Student: Which surface of the target does this nanobody cover?

Tutor: A helical face of Avd, a bacterial diversity-generating retroelement protein, where hydrophobic patches lie among charged side chains.

Student: I number each chain sequentially, without antibody numbering.

The target is: MSNKEIKIIPVLYDLILWYSPKISQYPKKFKYTIGDRITNSMLEILETVIEAKYSSDQKSDFLRKANLHLEKLRFLVRLSKDLQCISIKSFEYAANKINEIGRMIGGWEKYSRQKENGQKI

The starting binder is: DVQLVESGGGVVQPGGSLRLSCVASGYTISKYLMGWYRQAPGKEREKVAHILPNGIISYADSAKGRFTISRDESKNTVYLQMNSLRPEDTAAYYCRAIDVEEEAFYWGQGTLVTVSS

The two are predicted to dock like this:
């Protein structure tokens, strides 16, 4: 098992805890729309990655689903910056963490798909 | 082992209210990401509400303005106050704890809510 799988969940959870106070400071017109969608997207990724951990033969499917939610999160975080809901520094930090998580999901998905097809890297 | 036991479900008329409880044993609920989910017959399980360890709360669109999640650490209990209930809220309601440290889920057995005239 790759040590990279272990890192996804702690990094994502730290991002959730870091980002949540930012959302509480969004303007009201964005807090309960864009803000809530960001929170829900992060939770979807977390839940889906945990499900992938415990799947014996569908890890790559769960990880592709997690990656779709990550792309939605990436868009919503950029939109938050464009609407001035978060600072440029906060956007850069979040974007860097999203990229880090994306690389880990992508690597794990590729490894899992090959294992499920009877090949080992 | 962590065990979650839901209670408070029942049959209620549209517009009514119910308060669901989820009592945890084996561990302190403030450590977990706690959530309520529901599954109507023939449908996928869906999120209703979450409360993070730091107290931040999130609701699904279907729950906003009508449902309130809260927790009472002294009773190791998470609540879902459901107001203005509608027939489409009819479902089995489940409590879930996400243990980030162990990278695991713990599910309750569920409590049935039926909203009918």
């Amino acid at each position: 098992m790759s040590n990279k799988e272990i890192k996804i969940i702690p990094v994502l959870y730290d991002l959730i805890l870091w980002y949540s106070p930012k959302i509480s400071q969004y303007p009201k017109k964005f807090k309960y729309t864009i803000g809530d969608r960001i929170t829900n997207s992060m939770l979807e990724i977390l839940e889906t990655v945990i499900e992938a951990k415990y799947s014996s033969d569908q890890k790559s499917d769960f990880l592709r689903k997690a990656n779709l939610h990550l792309e939605k999160l990436r868009f919503l975080v950029r939109l938050s910056k464009d609407l001035q809901c978060i600072s440029i520094k906060s956007f850069e930090y979040a974007a860097n963490k999203i990229n880090e998580i994306g690389r880990m999901i992508g690597g794990w998905e590729k490894y899992s798909r090959q294992k499920e097809n009877g090949q080992k890297i | 082992d962590v065990q979650l036991v839901e209670s408070g479900g029942g049959v209620v008329q549209p517009g009514g209210s119910l308060r669901l409880s989820c009592v945890a044993s084996g561990y302190t609920i403030s450590k977990y990401l706690m959530g309520w989910y529901r599954q109507a017959p023939g449908k996928e399980r869906e999120k209703v509400a979450h409360i993070l360890p730091n107290g931040i709360i999130s609701y699904a669109d279907s729950a906003k303005g009508r449902f309130t999640i809260s927790r009472d650490e002294s009773k190791n209990t998470v609540y879902l106050q459901m107001n203005s209930l509608r027939p489409e809220d009819t479902a089995a309601y489940y409590c879930r704890a996400i243990d980030v440290e162990e990278e695991a889920f713990y599910w309750g057995q569920g409590t049935l809510v039926t909203v009918s005239s």

Tutor: All structures and binding effects here are computed, not measured. Each trial mutates the template, the best design so far.

Student: True or false: with Ile57→Thr in CDR2, the binder no longer binds as well as the template.

Tutor: False; it is predicted to bind better and becomes the template. Neither residue steadily touches the target, and binder Pro53 loses its packing on target Tyr13, so contacts don't explain the gain.

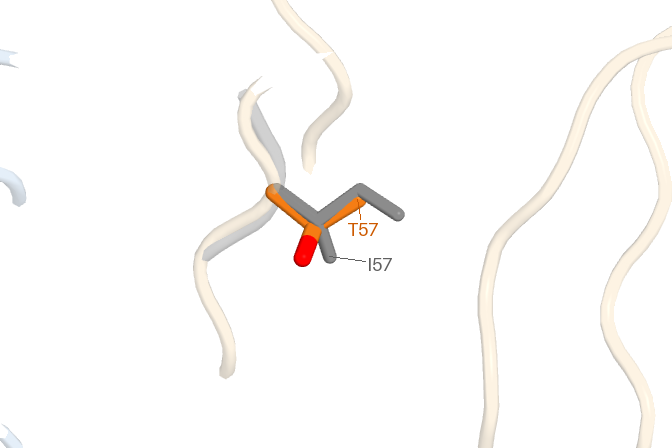
Ile57→Thr, old side chain gray and new orange, with no target residue (blue elsewhere) near enough to draw. The close-ups each come from a single predicted structure, whose polar contacts are dashed; the text follows the consensus of the predictions, so the two can differ.

Student: How would Arg96→Val with Glu103→Val, in CDR3, change the interaction?

Tutor: They would greatly weaken predicted binding, leaving no reliable placement. Losing their respective salt bridges to target Glu47 and Lys53 is a plausible cause.

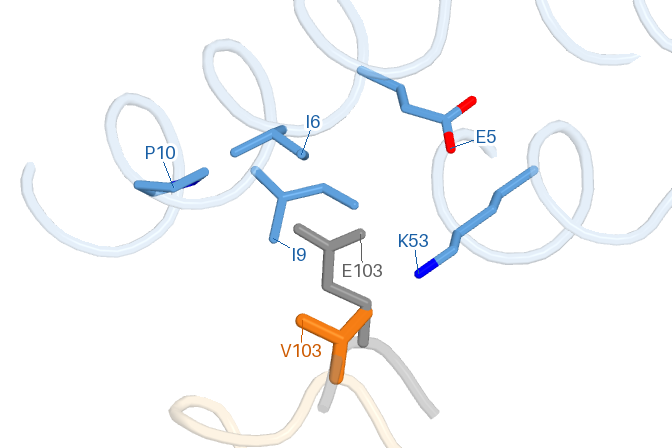
Glu103→Val, overlaid on the template's pose, near target Ile9 and Lys53.

Student: Is Glu103→Trp harmful or helpful?

Tutor: Harmful, the prediction says. Tryptophan keeps the backbone hydrogen bond to target Tyr54 and adds packing on Tyr13, Leu46 and Ile50, which apparently cannot replace the Lys53 salt bridge.

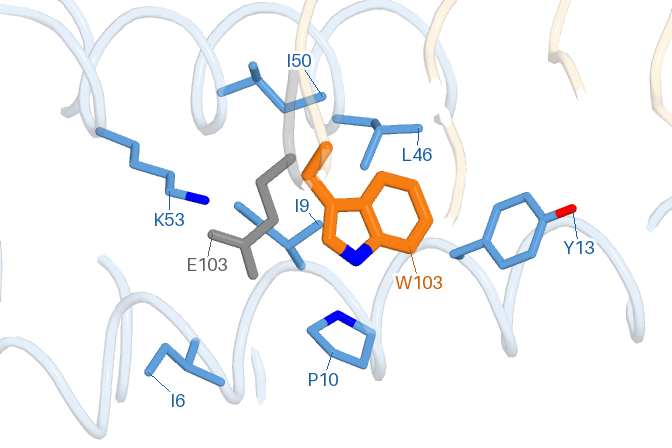
Glu103→Trp among target Ile9, Tyr13, Ile50 and Lys53.

Student: Does the CDR2 variant with His50→Tyr and Ser58→Asn bind more tightly?

Tutor: No, predicted binding is essentially unchanged, and the template stays. Tyrosine preserves histidine's hydrogen bond to target Glu47, while asparagine gives up serine's bond to target Asn40 and touches Leu43. Gains and losses may cancel.

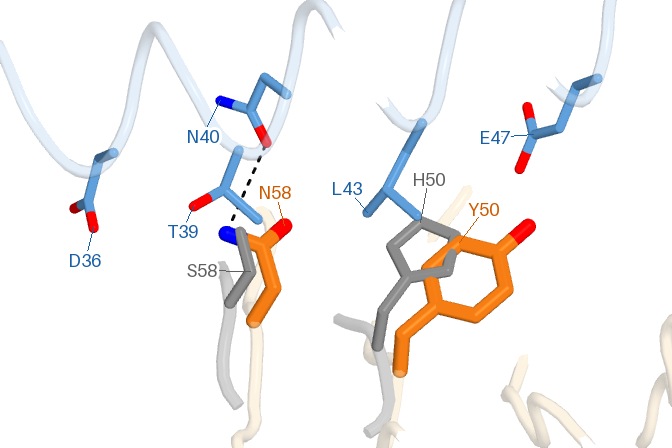
His50→Tyr and Ser58→Asn beside target Asn40, Leu43 and Glu47.

Student: Explain briefly how Ile56→Val with Arg96→His changes binding.

Tutor: It severely erodes modelled binding, with no dependable pose. Valine shortens a side chain resting on target Ser20 and Pro21, and histidine, short and mostly neutral, probably cannot sustain the salt bridge to Glu47.

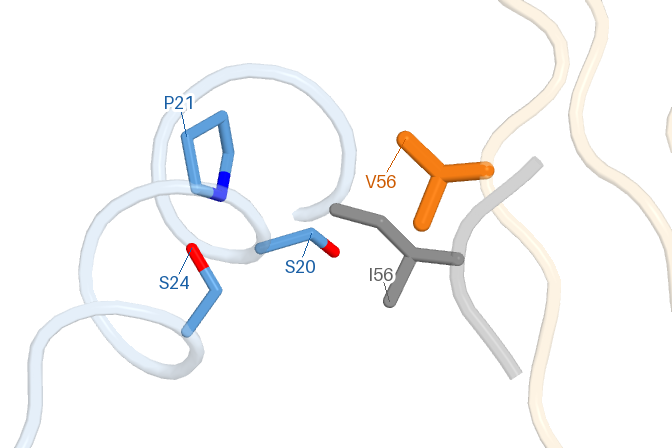
Ile56→Val near target Ser20, Pro21 and Ser24.

Student: Would you expect Pro53→Gln with Ile98→Trp to destabilise the complex?

Tutor: Yes, a large destabilisation is predicted. Glutamine meets target Leu17 and tryptophan extends from Glu47 to Ile50, but other binder residues lose contacts with target Ser20, Thr39 and Leu43. The added bulk may unseat them.

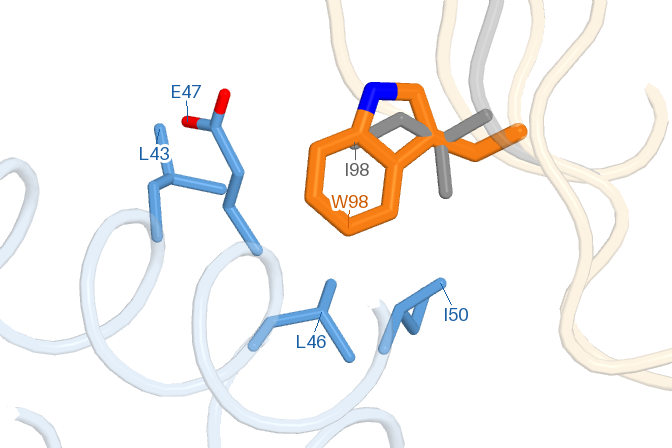
Ile98→Trp beside target Glu47 and Ile50.

Student: True or false: with Ile56→Phe and Ser58→Ala, the binder no longer holds the target as well.

Tutor: False; predicted binding improves, and both mutations enter the template. Phenylalanine reaches beyond target Ser20 and Pro21 to Ser24, while alanine stays against Thr39 without serine's hydrogen bond to Asn40. Broader packing may outweigh that loss.

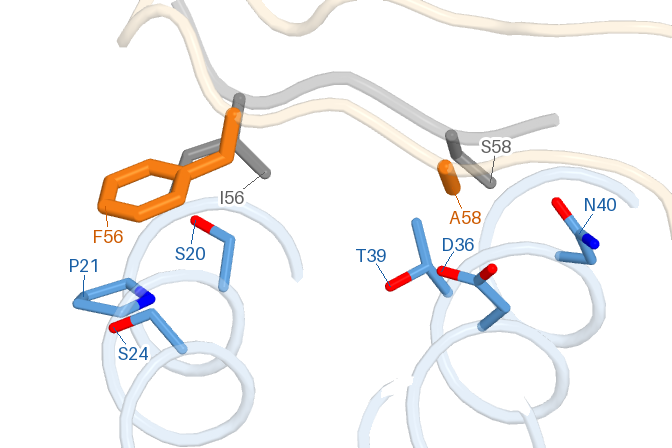
Ile56→Phe and Ser58→Ala with target Ser20, Pro21, Ser24 and Thr39.

Student: How would Ile29→Val in CDR1 change the interaction?

Tutor: It likely wouldn't, by the prediction, so the template stays. Neither side chain has a lasting target contact, though binder Asn54 loses its hydrogen bond to target Leu17's backbone.

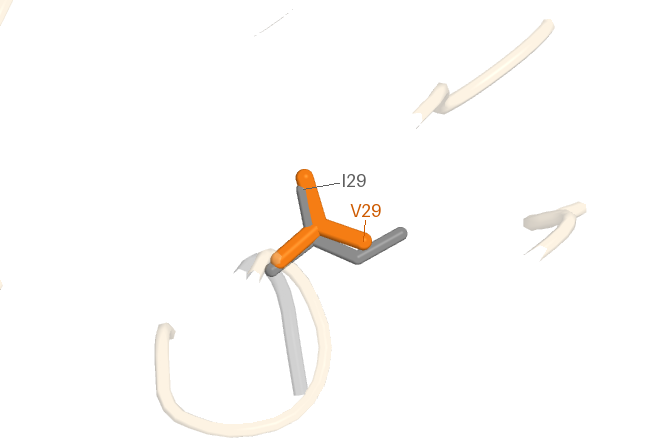
Ile29→Val, with no target residue close enough to draw.

Student: Are the binder mutations Tyr32→Pro and Arg96→Lys harmful or helpful?

Tutor: Helpful in the prediction, and both join the template. Lysine retains the salt bridge to target Glu47 without arginine's packing, suggesting that charge is what matters. Binder position 32 has no steady contact either way, and the credit cannot be divided.

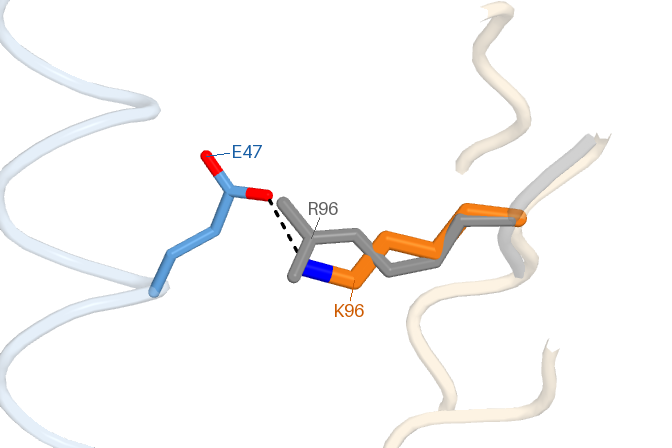
Arg96→Lys beside target Glu47.

Student: Does the variant with Leu52→Asn and Ile98→Pro bind more tightly?

Tutor: No; computed binding is far weaker. These positions leave target Ile16 and Glu47 for Gly118 and Tyr111 as the binder adopts another pose. Lost hydrophobic packing or proline's constraint on CDR3 could be responsible.

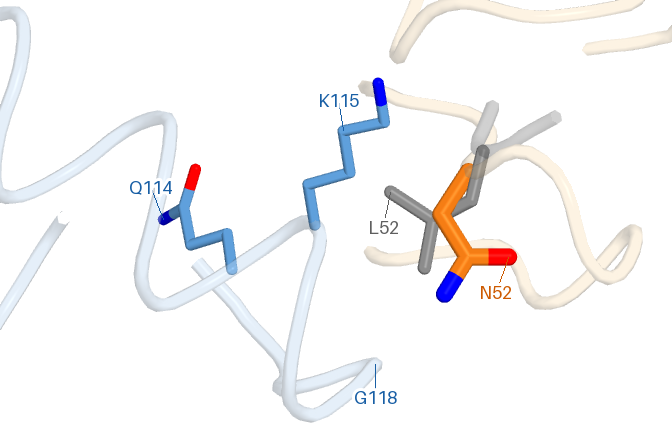
Leu52→Asn, with the template overlaid on the variant's pose, near target Gln114, Lys115 and Gly118.

Student: How does Val100→Tyr with Glu103→Leu change binding?

Tutor: It erodes predicted binding. Tyrosine keeps target Tyr13 and adds Ile9, while leucine touches Lys53 but cannot pair with its charge. Again, extra packing seems a poor substitute for that salt bridge.

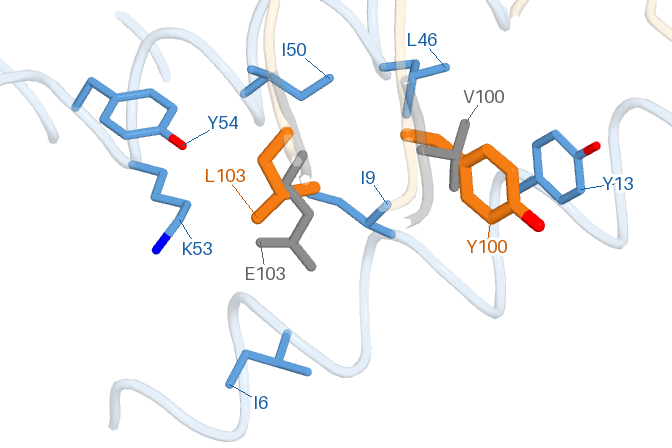
Val100→Tyr and Glu103→Leu among target Ile9, Tyr13, Lys53 and Tyr54.

Student: Would you expect Leu33→Asp with His50→Tyr to destabilise the complex?

Tutor: Yes, severely, in the model. Aspartate adds a hydrogen bond to target Tyr13 and tyrosine stays on Leu43, but binder Lys47 loses its salt bridge to target Glu44. Since Tyr50 is tolerated in an earlier pairing, I suspect the cost of burying aspartate's charge.

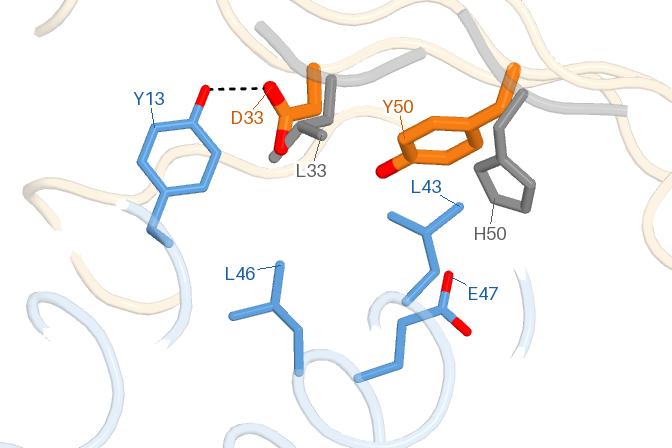
Leu33→Asp and His50→Tyr near target Tyr13, Leu43 and Glu47.

Student: True or false: with Pro53→Ala and Phe105→Val, the binder no longer binds as well.

Tutor: True, it is predicted to bind far less well. Alanine keeps proline's contacts with target Tyr13 and Leu17. Phenylalanine covers target Glu47, Ile50 and Glu51, whereas valine only grazes Ile50 and Tyr54, making the missing ring the likelier cause.

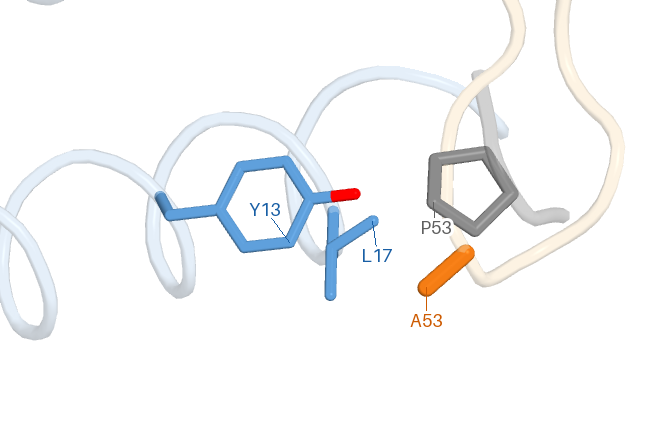
Pro53→Ala beside target Tyr13 and Leu17.

Student: How would Phe56→Leu with Tyr59→Lys change the interaction?

Tutor: They would weaken it, according to the prediction. Position 59 keeps its backbone hydrogen bond to target Asn40 and adds one to Asp36, but leucine falls short of target Ser24, so the ring's reach may matter.

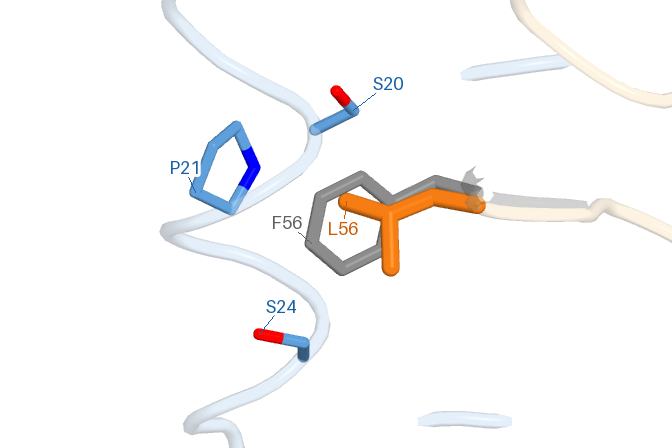
Phe56→Leu near target Ser20, Pro21 and Ser24.

Student: Is Phe56→Leu harmful or helpful alongside Ile98→Tyr?

Tutor: Harmful to predicted binding, apparently. Tyrosine trades target Glu47 for Tyr13, Leu46 and Ile50, while leucine loses Pro21 and Ser24 and picks up Ile23. Leucine is common to both setbacks, though neither isolates it.

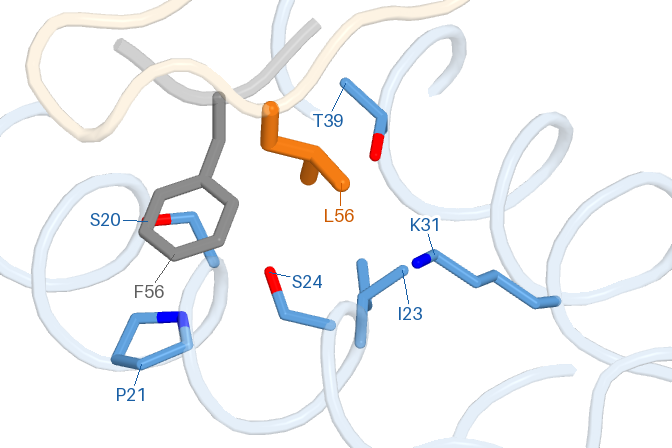
Phe56→Leu with target Ser20, Pro21, Ile23 and Ser24.

Student: Does the variant with Leu52→Asn and Asn54→Ile bind more tightly?

Tutor: No; modelled binding is weaker. Asn52 bonds to target Ser20 but abandons leucine's packing on Ile16, and Ile54 loses hydrogen bonds to target Ser20 and Leu17's backbone. This patch seems to prefer the original arrangement of oily and polar groups.

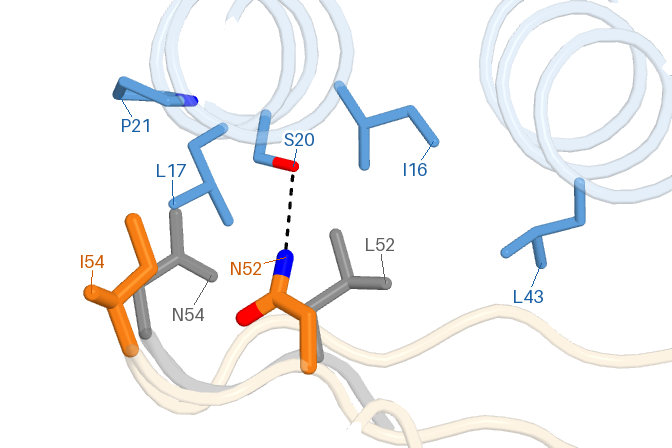
Leu52→Asn and Asn54→Ile beside target Ile16, Leu17 and Ser20.

Student: Explain briefly how Phe105→Arg changes binding.

Tutor: It erodes computed binding. Arginine gains a salt bridge to target Glu51 but no longer lies against Glu47 and Ile50. Covering that patch with a flat, nonpolar ring appears more valuable.

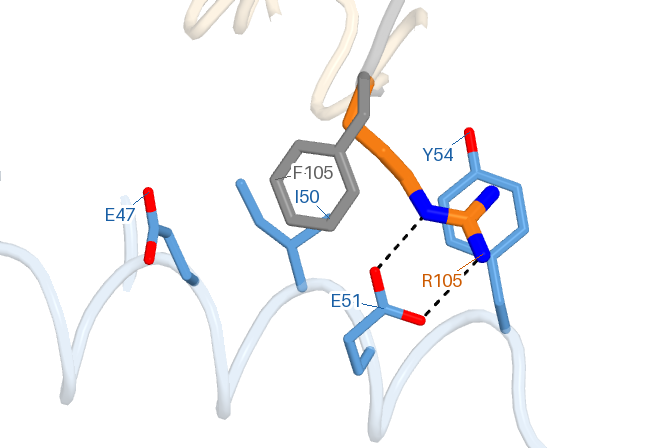
Phe105→Arg among target Glu47, Ile50, Glu51 and Tyr54.

Student: Would you expect Tyr59→Thr with Phe105→Ile to destabilise the complex?

Tutor: Yes, the modelled complex is less stable. Position 59 loses its backbone hydrogen bond to target Asn40, and isoleucine holds Glu47 and Ile50 but misses Glu51. Binder Lys47 also loses both its salt bridges, which may contribute.

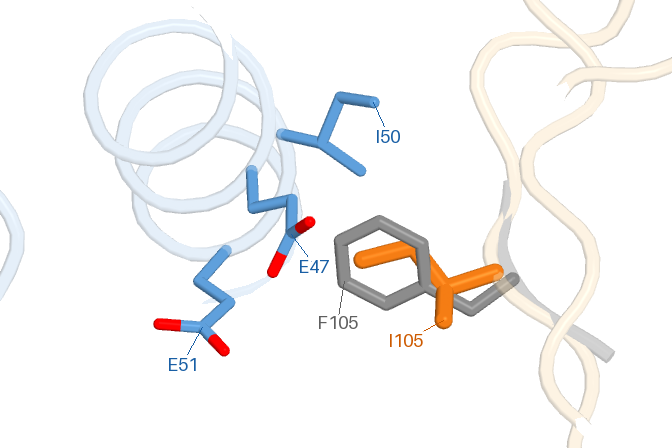
Phe105→Ile near target Glu47, Ile50 and Glu51.

Student: Which design comes out best overall?

Tutor: The template carrying Tyr32→Pro, Ile56→Phe, Ile57→Thr, Ser58→Ala and Arg96→Lys. It is predicted to bind far better than the start, with a confidently modelled interface.

Its sequence is: DVQLVESGGGVVQPGGSLRLSCVASGYTISKPLMGWYRQAPGKEREKVAHILPNGFTAYADSAKGRFTISRDESKNTVYLQMNSLRPEDTAAYYCKAIDVEEEAFYWGQGTLVTVSS

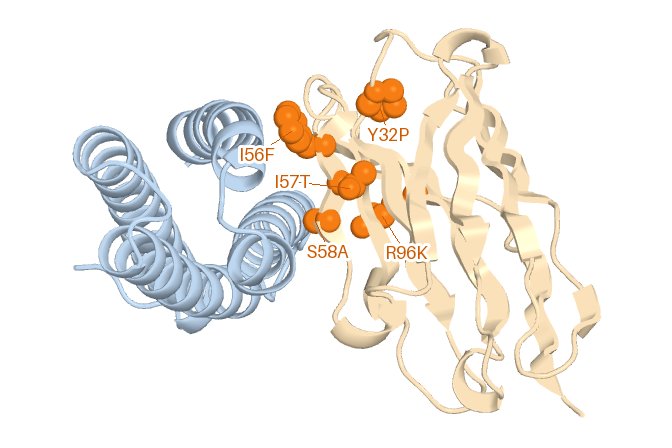
The whole final complex, target pale blue and binder pale orange, with mutated side chains as orange spheres.

Student: So what does this target want from a binder?

Tutor: The predictions favor matched charges: binder Lys96 against target Glu47, Glu103 against target Lys53, and framework Lys47 against target Glu44 and Glu47. They also favor aromatic packing, with Phe56 over target Ser20, Pro21 and Ser24, and Phe105 over target Glu47, Ile50 and Glu51.

Paired mutations suggest, less directly, keeping aliphatic side chains at binder positions 33, 52 and 98, a hydrogen-bonding Asn54 and a small residue at 58. The predictions argue against removing the charge at 96 or 103, replacing either phenylalanine, placing an acid at 33, or putting proline or a bulky aromatic at 98.